The target is a tail fiber assembly protein from Paenibacillus, or possibly one domain of it.

Target sequence: MSKIGPKVYYRKTTGEVIYITSQVESPWAVETTKEQDMGFYPQLKGFDPEQVDVLKLEFDKYTEDFTRAKSYWVNPDTGKLEFAYVDTGESKPDYQAPLTEQVSDLKARQDSTEAALLALMDVTKA

Starting binder, a helical miniprotein of 78 residues: GFLEEAIKILFIAIMMMLKGRNDPEFRKLVREVKERLSEEELIEALDQVAEEVDPKDPTFYLAINELYQEIKELKKQQ

Backbone model:
């Protein structure tokens, strides 16, 4: 079994997501080019390839974020996928970094604080 | 037997997907294949289809994988 993550096709200038390919876990998983994908998927037909970009994701990445989000886009300034998890009723969604990354960052800060505390405790015992 | 017929049906399904064709009567045959074969038998059938397509054109594999995903989804509902 080989694994290929989803691909997020979006408009370069606006970050609007056009189509997300399904991730694949199968014996026949194969890498494809943007041109090949744009020729195969009906959702991508009719777009100018020079106006479309692709963001390749790792297998299973952001699955929970996609499930929980109300909308998403690729921020054209950073090239990163962002999610809006609440419907504010406004025309502009409240986009933010994936919650899964935010939780991971908070855990890393917590671990760093714990390590600093342990080091401080070790110094006071010496 | 039925496995050989399933290979033919799945091969035609792949070709129809590549041409963008949708035939309701043929979709019924594909659904019957998906329901009657085990996942292992469906993998074996799709392996045979994969041997018959041009390996230099990965779009055949896109079609095979889309069909395989449809099969897996159907099997979950059973």
């Amino acid at each position: 079994m080989s694994k290929i993550g989803p691909k997020v096709y979006y408009r370069k200038t606006t970050g609007e997501v056009i189509y997300i390919t399904s991730q694949v876990e199968s014996p026949w998983a194969v890498e494809t080019t943007k041109e090949q994908d744009m020729g195969f998927y009906p959702q991508l037909k009719g777009f100018d390839p020079e106006q479309v970009d692709v963001l390749k994701l790792e297998f299973d990445k952001y699955t929970e974020d996609f499930t929980r989000a109300k909308s998403y886009w690729v921020n054209p300034d950073t090239g990163k996928l962002e999610f809006a998890y609440v419907d504010t009723g406004e025309s502009k969604p409240d986009y933010q970094a994936p919650l899964t990354e935010q939780v991971s960052d908070l855990k890393a800060r917590q671990d760093s604080t714990e390590a600093a505390l342990l080091a401080l405790m070790d110094v006071t015992k010496a | 037997g039925f496995l050989e017929e399933a290979i033919k049906i799945l091969f035609i399904a792949i070709m129809m997907m590549l041409k963008g064709r949708n035939d309701p009567e043929f979709r019924k045959l594909v659904r019957e294949v998906k329901e009657r074969l085990s996942e292992e038998e469906l993998i074996e059938a799709l392996d045979q289809v994969a041997e018959e397509v041009d390996p230099k054109d990965p779009t055949f594999y896109l079609a095979i994988n889309e069909l395989y995903q449809e099969i897996k989804e159907l099997k979950k509902q059973q």

The site runs from the target's Ser22 to Pro42. It includes a short strand, a loop carrying Trp28 and Val30, and a helical stretch with Gln36 and Phe40, followed by Tyr41. The binder meets it with helix 4 and parts of helices 1 and 3.

All structures and binding effects here come from computation, and none from measurement. Each step mutates the parent sequence, meaning the best binder so far, and is compared with it.

Step 1. The binder's Leu46, in helix 3, rests against the target's Trp28. Would the L46S variant bind more weakly than the parent sequence, or more strongly?

Result: Far more weakly, by prediction. The model no longer places the binder reliably. A small, polar serine is probably a poor substitute for leucine's nonpolar surface beside the tryptophan ring.

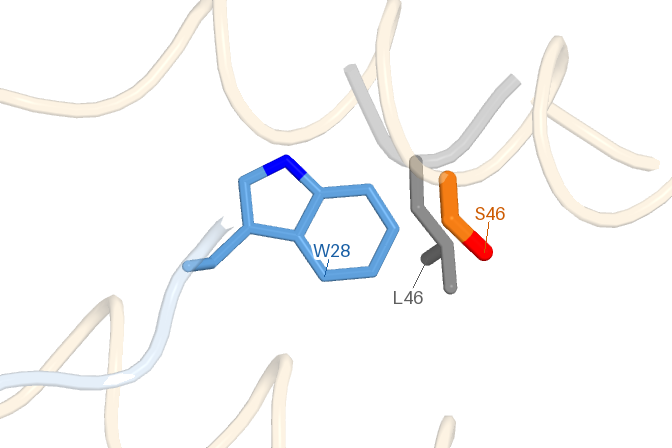
L46S beside Trp28, with the old side chain in gray, the new one in orange and the target in blue. The close-ups each come from a single predicted structure, whose polar contacts are dashed; the text counts only contacts that most of the models share.

Step 2. Ala63, in the binder's helix 4, touches the target's Phe40. What does A63I do to binding?

Result: It impairs predicted binding, and the binder's position becomes uncertain. Isoleucine is just as much a nonpolar residue, so the likely trouble is bulk: the space may fit little more than a methyl group.

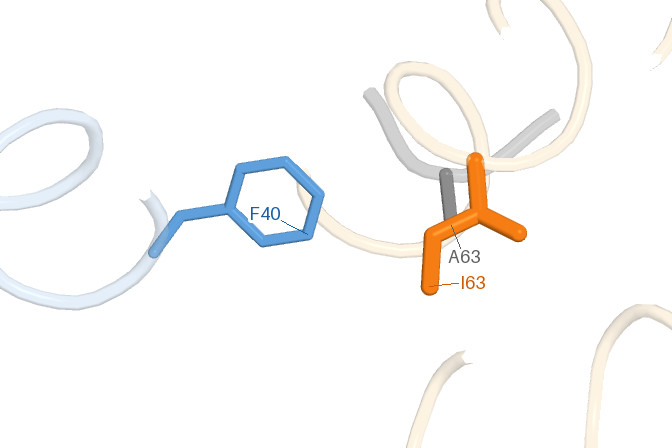
A63I next to the target's Phe40.

Step 3. The binder's Ala45, in helix 3, has no lasting contact with the target, while Tyr61, in helix 4, lies against the target's Val30. Does A45G+Y61L reduce binding?

Result: No, predicted binding holds, and the parent sequence stays. Gly45 makes no contact either, and Leu61 still covers Val30, suggesting that an aromatic ring is optional there. The binder's Leu62 and Glu66 pick up the target's Tyr41, while its Thr59 lets go of the target's Gln36.

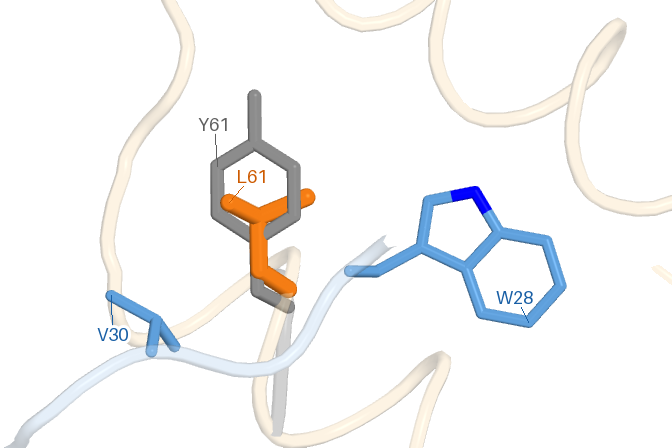
Y61L with the target's Trp28 and Val30.

Step 4. Met17, in the binder's helix 1, makes no stable target contact, and Thr59, in helix 4, leans on the target's Gln36. Were the binder to carry M17L+T59V, how would it fare?

Result: Much better, the model predicts, and this becomes the parent sequence. Leu17 grazes the target's Phe40 and Val59 keeps Gln36. The binder's Tyr61 now reaches the target's Trp28, while Leu62 packs against the target's Tyr41 and Glu66 hydrogen-bonds to it.

Valine has threonine's shape with a methyl in place of the hydroxyl, which may suit this nonpolar neighborhood, but neither mutation can be credited alone. The Tyr41 contacts also appear in step 3 without a gain, so they are unlikely to be the whole explanation.

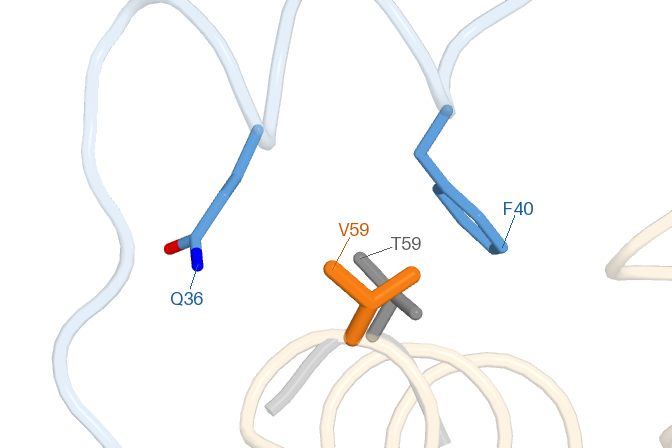
T59V with the target's Gln36 and Phe40.

Step 5. The binder's Ile43, in helix 3, also meets the target's Trp28. Would I43V bind more weakly or more strongly?

Result: Probably neither; the predictions are roughly equal, and the mutation is not kept. Valine is one carbon smaller but still branched and nonpolar, and it retains the contact.

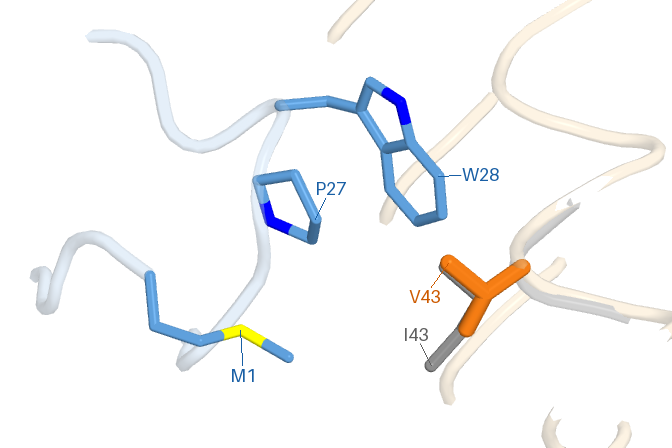
I43V near the target's Met1, Pro27 and Trp28.

Step 6. Ile64 presses on the target's Trp28 from the binder's helix 4. What does I64S do to binding?

Result: It severely impairs predicted binding, leaving no dependable arrangement of the two proteins. As with L46S, serine probably strips away nonpolar surface that holds the tryptophan, and it may loosen the binder's own core too.

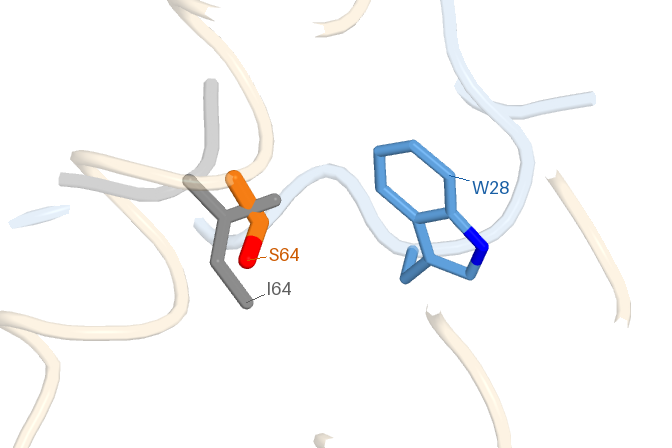
I64S beside the target's Trp28.

Step 7. The binder's Leu62, in helix 4, contacts the target's Thr32, Phe40 and Tyr41, while Ile64 contacts Trp28. Does L62G+I64L reduce binding?

Result: Yes, the predicted loss is large, and the model cannot settle on a complex. Glycine removes a well-connected side chain and tends to destabilize helices, so it is the natural suspect, though leucine's different branching at 64 could contribute.

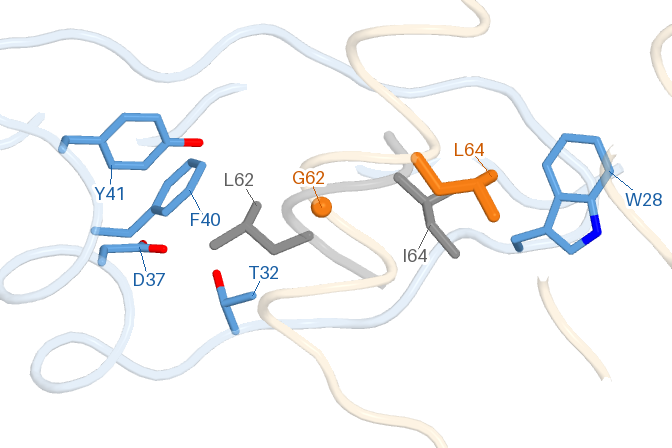
L62G+I64L with the target's Trp28, Thr32, Phe40 and Tyr41.

Step 8. One helical turn beyond Leu62, the binder's Asn65 sits against the target's Val24 and Trp28, hydrogen-bonding to Ser26 and the Trp28 backbone. How would a binder carrying L62Y+N65Y fare?

Result: Far worse than the parent sequence, by prediction, with no trustworthy placement. The large rings may crowd the interface, and tyrosine is unlikely to reproduce the bonds of asparagine's compact amide. The two effects cannot be separated.

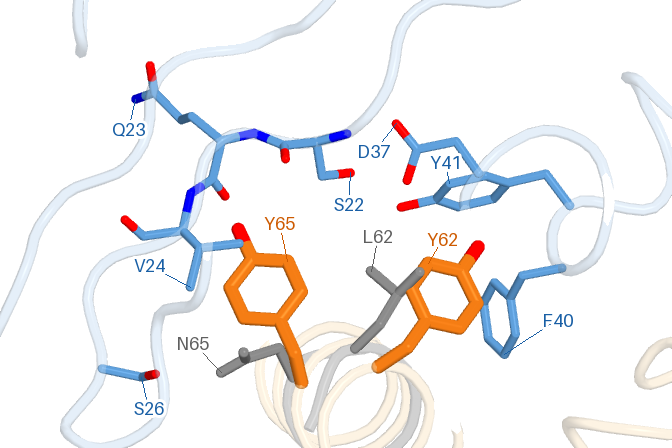
L62Y+N65Y laid onto the earlier design's pose, near the target's Val24, Ser26, Phe40 and Tyr41.

Step 9. Back in helix 3, the binder's Ile43 borders the target's Trp28. Would I43K bind more weakly or more strongly?

Result: More weakly, the model suggests. Lysine still touches the ring, so the contacts alone do not explain the drop. Since valine is tolerated, this position seems to prefer a compact nonpolar side chain to a flexible, charged one.

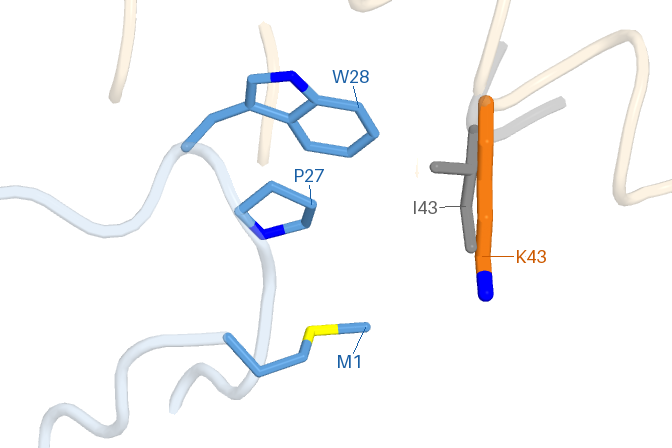
I43K near the target's Met1, Pro27 and Trp28.

Step 10. In the binder's helix 1, Leu17 brushes the target's Phe40 and Leu18 sits firmly against it. What does L17F+L18H do to binding?

Result: It sharply lowers predicted binding. Phe17 packs against Phe40, but the more polar His18 loses touch with the target. Perhaps the new contact cannot replace the old one, or the phenylalanine itself fits badly.

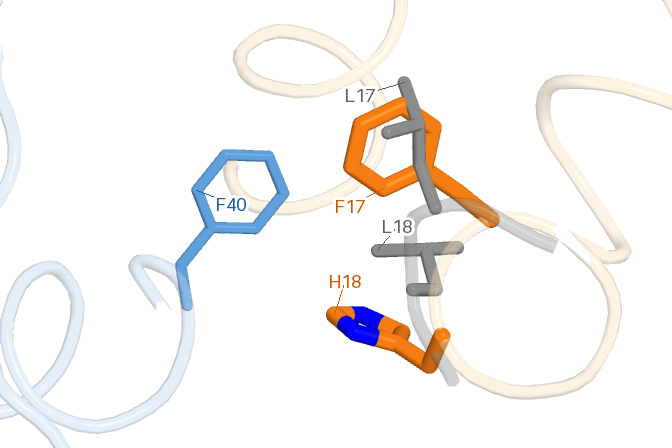
L17F+L18H beside the target's Phe40.

Step 11. The binder's Glu66, in helix 4, lies along the target's Phe40 and Tyr41 and hydrogen-bonds to the latter. Does E66A reduce binding?

Result: Yes, greatly, in the prediction. Ala66 still touches Phe40 but loses Tyr41 entirely. Glutamate apparently does two jobs, covering the rings with its carbon chain and accepting a hydrogen bond at its tip.

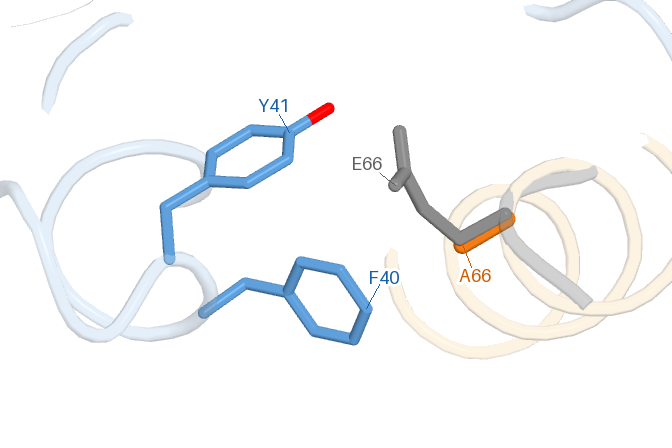
E66A with the target's Phe40 and Tyr41.

Step 12. The binder's Leu62 and Ala63 both meet the target's Phe40, with Leu62 also reaching Thr32 and Tyr41. Were the binder to carry L62K+A63L, how would it fare?

Result: It is expected to do far worse, and its position is no longer well defined. Leucine at 63 may crowd the site, as isoleucine seems to, while lysine brings a charge next to aromatic rings. Either could be responsible.

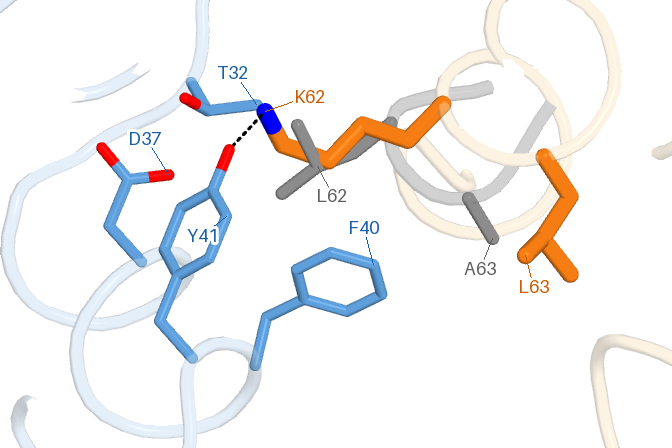
L62K+A63L with the target's Thr32, Asp37, Phe40 and Tyr41.

Step 13. Leu62 has those same neighbors, and the binder's Gln69, further along helix 4, only skims the target's Gln23, Val24 and Glu25. Would L62K+Q69A bind more weakly or more strongly?

Result: Much more weakly, by prediction. Yet Lys62 keeps leucine's contacts, adding a salt bridge to the target's Asp37 and a hydrogen bond to Tyr41, while Ala69 loses contact. Partly burying a charge may cost more than these bonds repay, though the shortened side chain at 69 could share the blame.

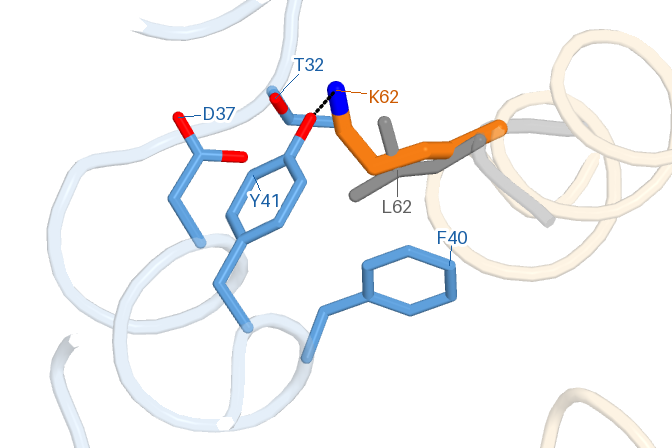
L62K with the target's Thr32, Asp37, Phe40 and Tyr41.

Step 14. The binder's Gln69 lies only loosely against the target's Gln23, Val24 and Glu25. What does Q69N do to binding?

Result: It enhances predicted binding and joins the parent sequence. Asn69 forms a hydrogen bond to the backbone of the target's Gln23. Being one carbon shorter, it probably holds its amide at a better distance, with less flexibility to give up.

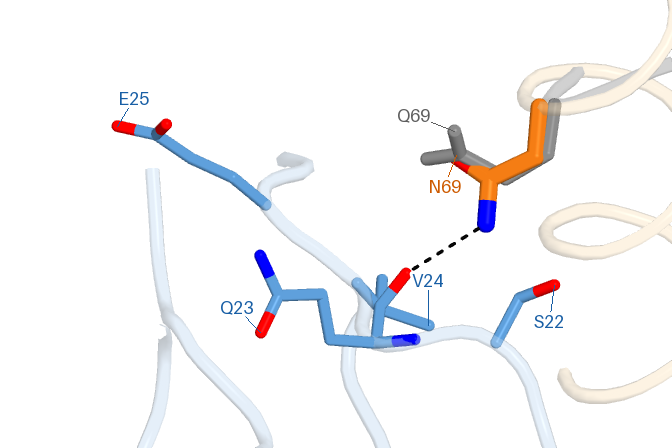
Q69N beside the target's Ser22, Gln23, Val24 and Glu25.

Step 15. The binder's Tyr61 now spans the target's Trp28 and Val30. Does Y61L on its own reduce binding?

Result: No, computed binding is about the same, and tyrosine stays. Leucine keeps both contacts. In line with step 3, nonpolar bulk seems to matter here more than the ring or its hydroxyl.

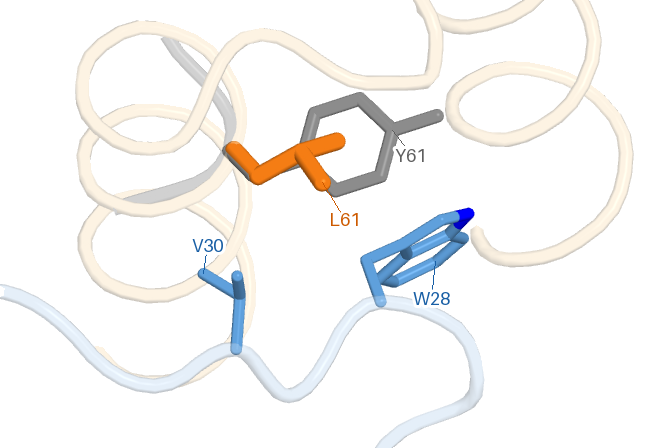
Y61L against the target's Trp28 and Val30.

Step 16. Glu70, in the binder's helix 4, has no persistent contact with the target. How would a binder carrying E70A fare?

Result: Worse than the parent sequence, the model predicts. Ala70 makes no contact either, so the interface offers no direct explanation. An effect on the helix or on longer-range electrostatics is possible.

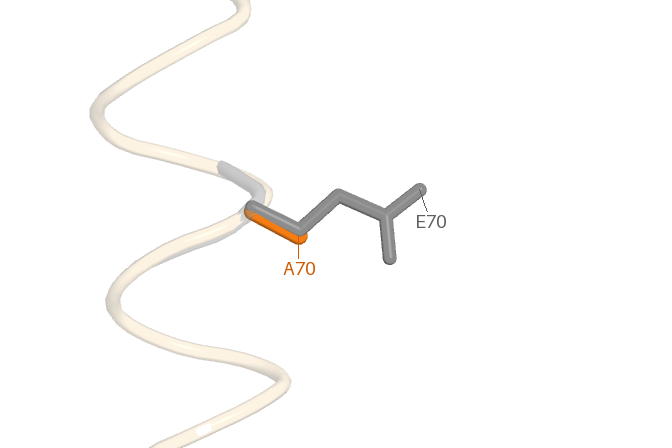
E70A, with no target residue close enough to be drawn.

Step 17. Ala50, in the binder's helix 3, just reaches the target's Trp28. Would A50I bind more weakly or more strongly?

Result: Probably neither; the two are predicted to be roughly equal, so alanine stays. Ile50 packs against Trp28, and the binder's Val59 gains the target's Phe40. However, the binder's Asp47 and Asn65 stop packing against Trp28, so the added bulk appears to trade one contact for another.

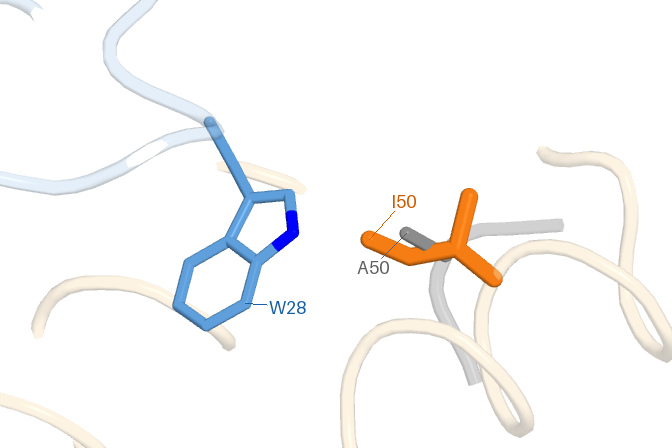
A50I beside the target's Trp28.

Step 18. The binder's Leu18 rests on the target's Phe40, while Glu66 engages both Phe40 and Tyr41. What does L18V+E66A do to binding?

Result: It badly impairs predicted binding. The shorter Val18 falls out of contact and Ala66 keeps only Phe40, although the binder's Pro58 picks up the target's Val30. E66A causes a large drop by itself, so the cost of L18V is unclear.

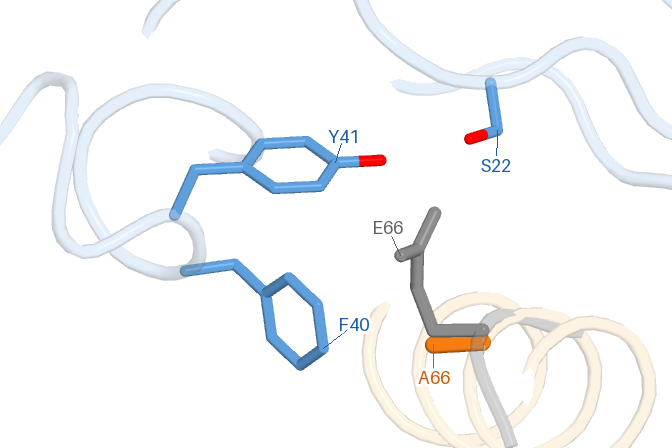
E66A with the target's Ser22, Phe40 and Tyr41.

Step 19. Met15, in the binder's helix 1, has no regular contact with the target. Does M15R reduce binding?

Result: No, predicted binding holds, and the parent sequence is unchanged. Arg15 also stays clear of the target, which is probably why the added charge is tolerated.

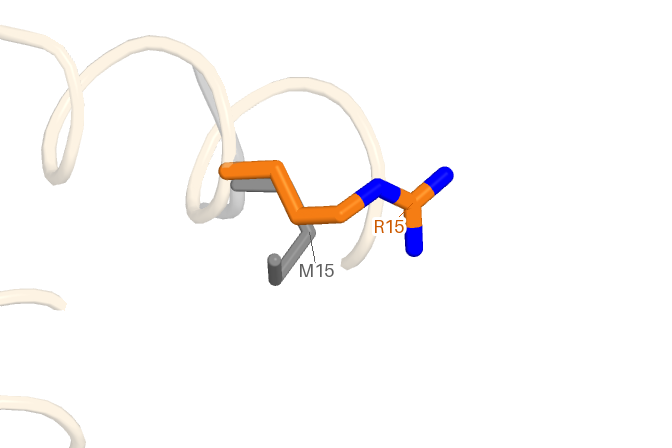
M15R, with no target residue near enough to be shown.

The best design overall carries M17L+T59V+Q69N. It is predicted to bind far better than the starting binder, and its interface is modelled with confidence.

Final sequence: GFLEEAIKILFIAIMMLLKGRNDPEFRKLVREVKERLSEEELIEALDQVAEEVDPKDPVFYLAINELYNEIKELKKQQ

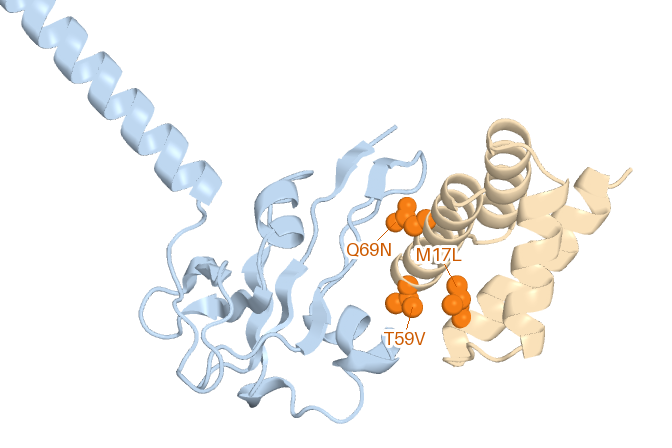
The final complex, with the target in pale blue, the binder in pale orange and side chains that differ from the start as orange spheres.

What does this target want? The predictions favor a close, largely nonpolar fit around two of its features, Trp28 and the Phe40/Tyr41 pair. Around Trp28, they favor the binder's Leu46 and Ile64, with isoleucine or valine at 43 and tyrosine or leucine at 61. Around Phe40, they favor a small Ala63 and support keeping Leu18 and Leu62, although those leucines are only ever replaced alongside other mutations. Leu17 and Val59 are favored as a pair.

The preferred polar side chains are those that reach a specific partner. The binder's Glu66 bonds to the target's Tyr41, and its Asn69 to the backbone of Gln23. The best model also retains the bonds from the binder's Asp47 to Trp28, and from its Asn65 to Ser26 and the Trp28 backbone.

The predictions argue against serine at binder positions 46 and 64, lysine at 43, extra bulk at 63, and alanine at 66 or even at 70, which makes no steady contact. Every variant that replaces Leu62 is also predicted to be far worse, including one that gains a salt bridge, so an added contact is not enough reason to keep a mutation.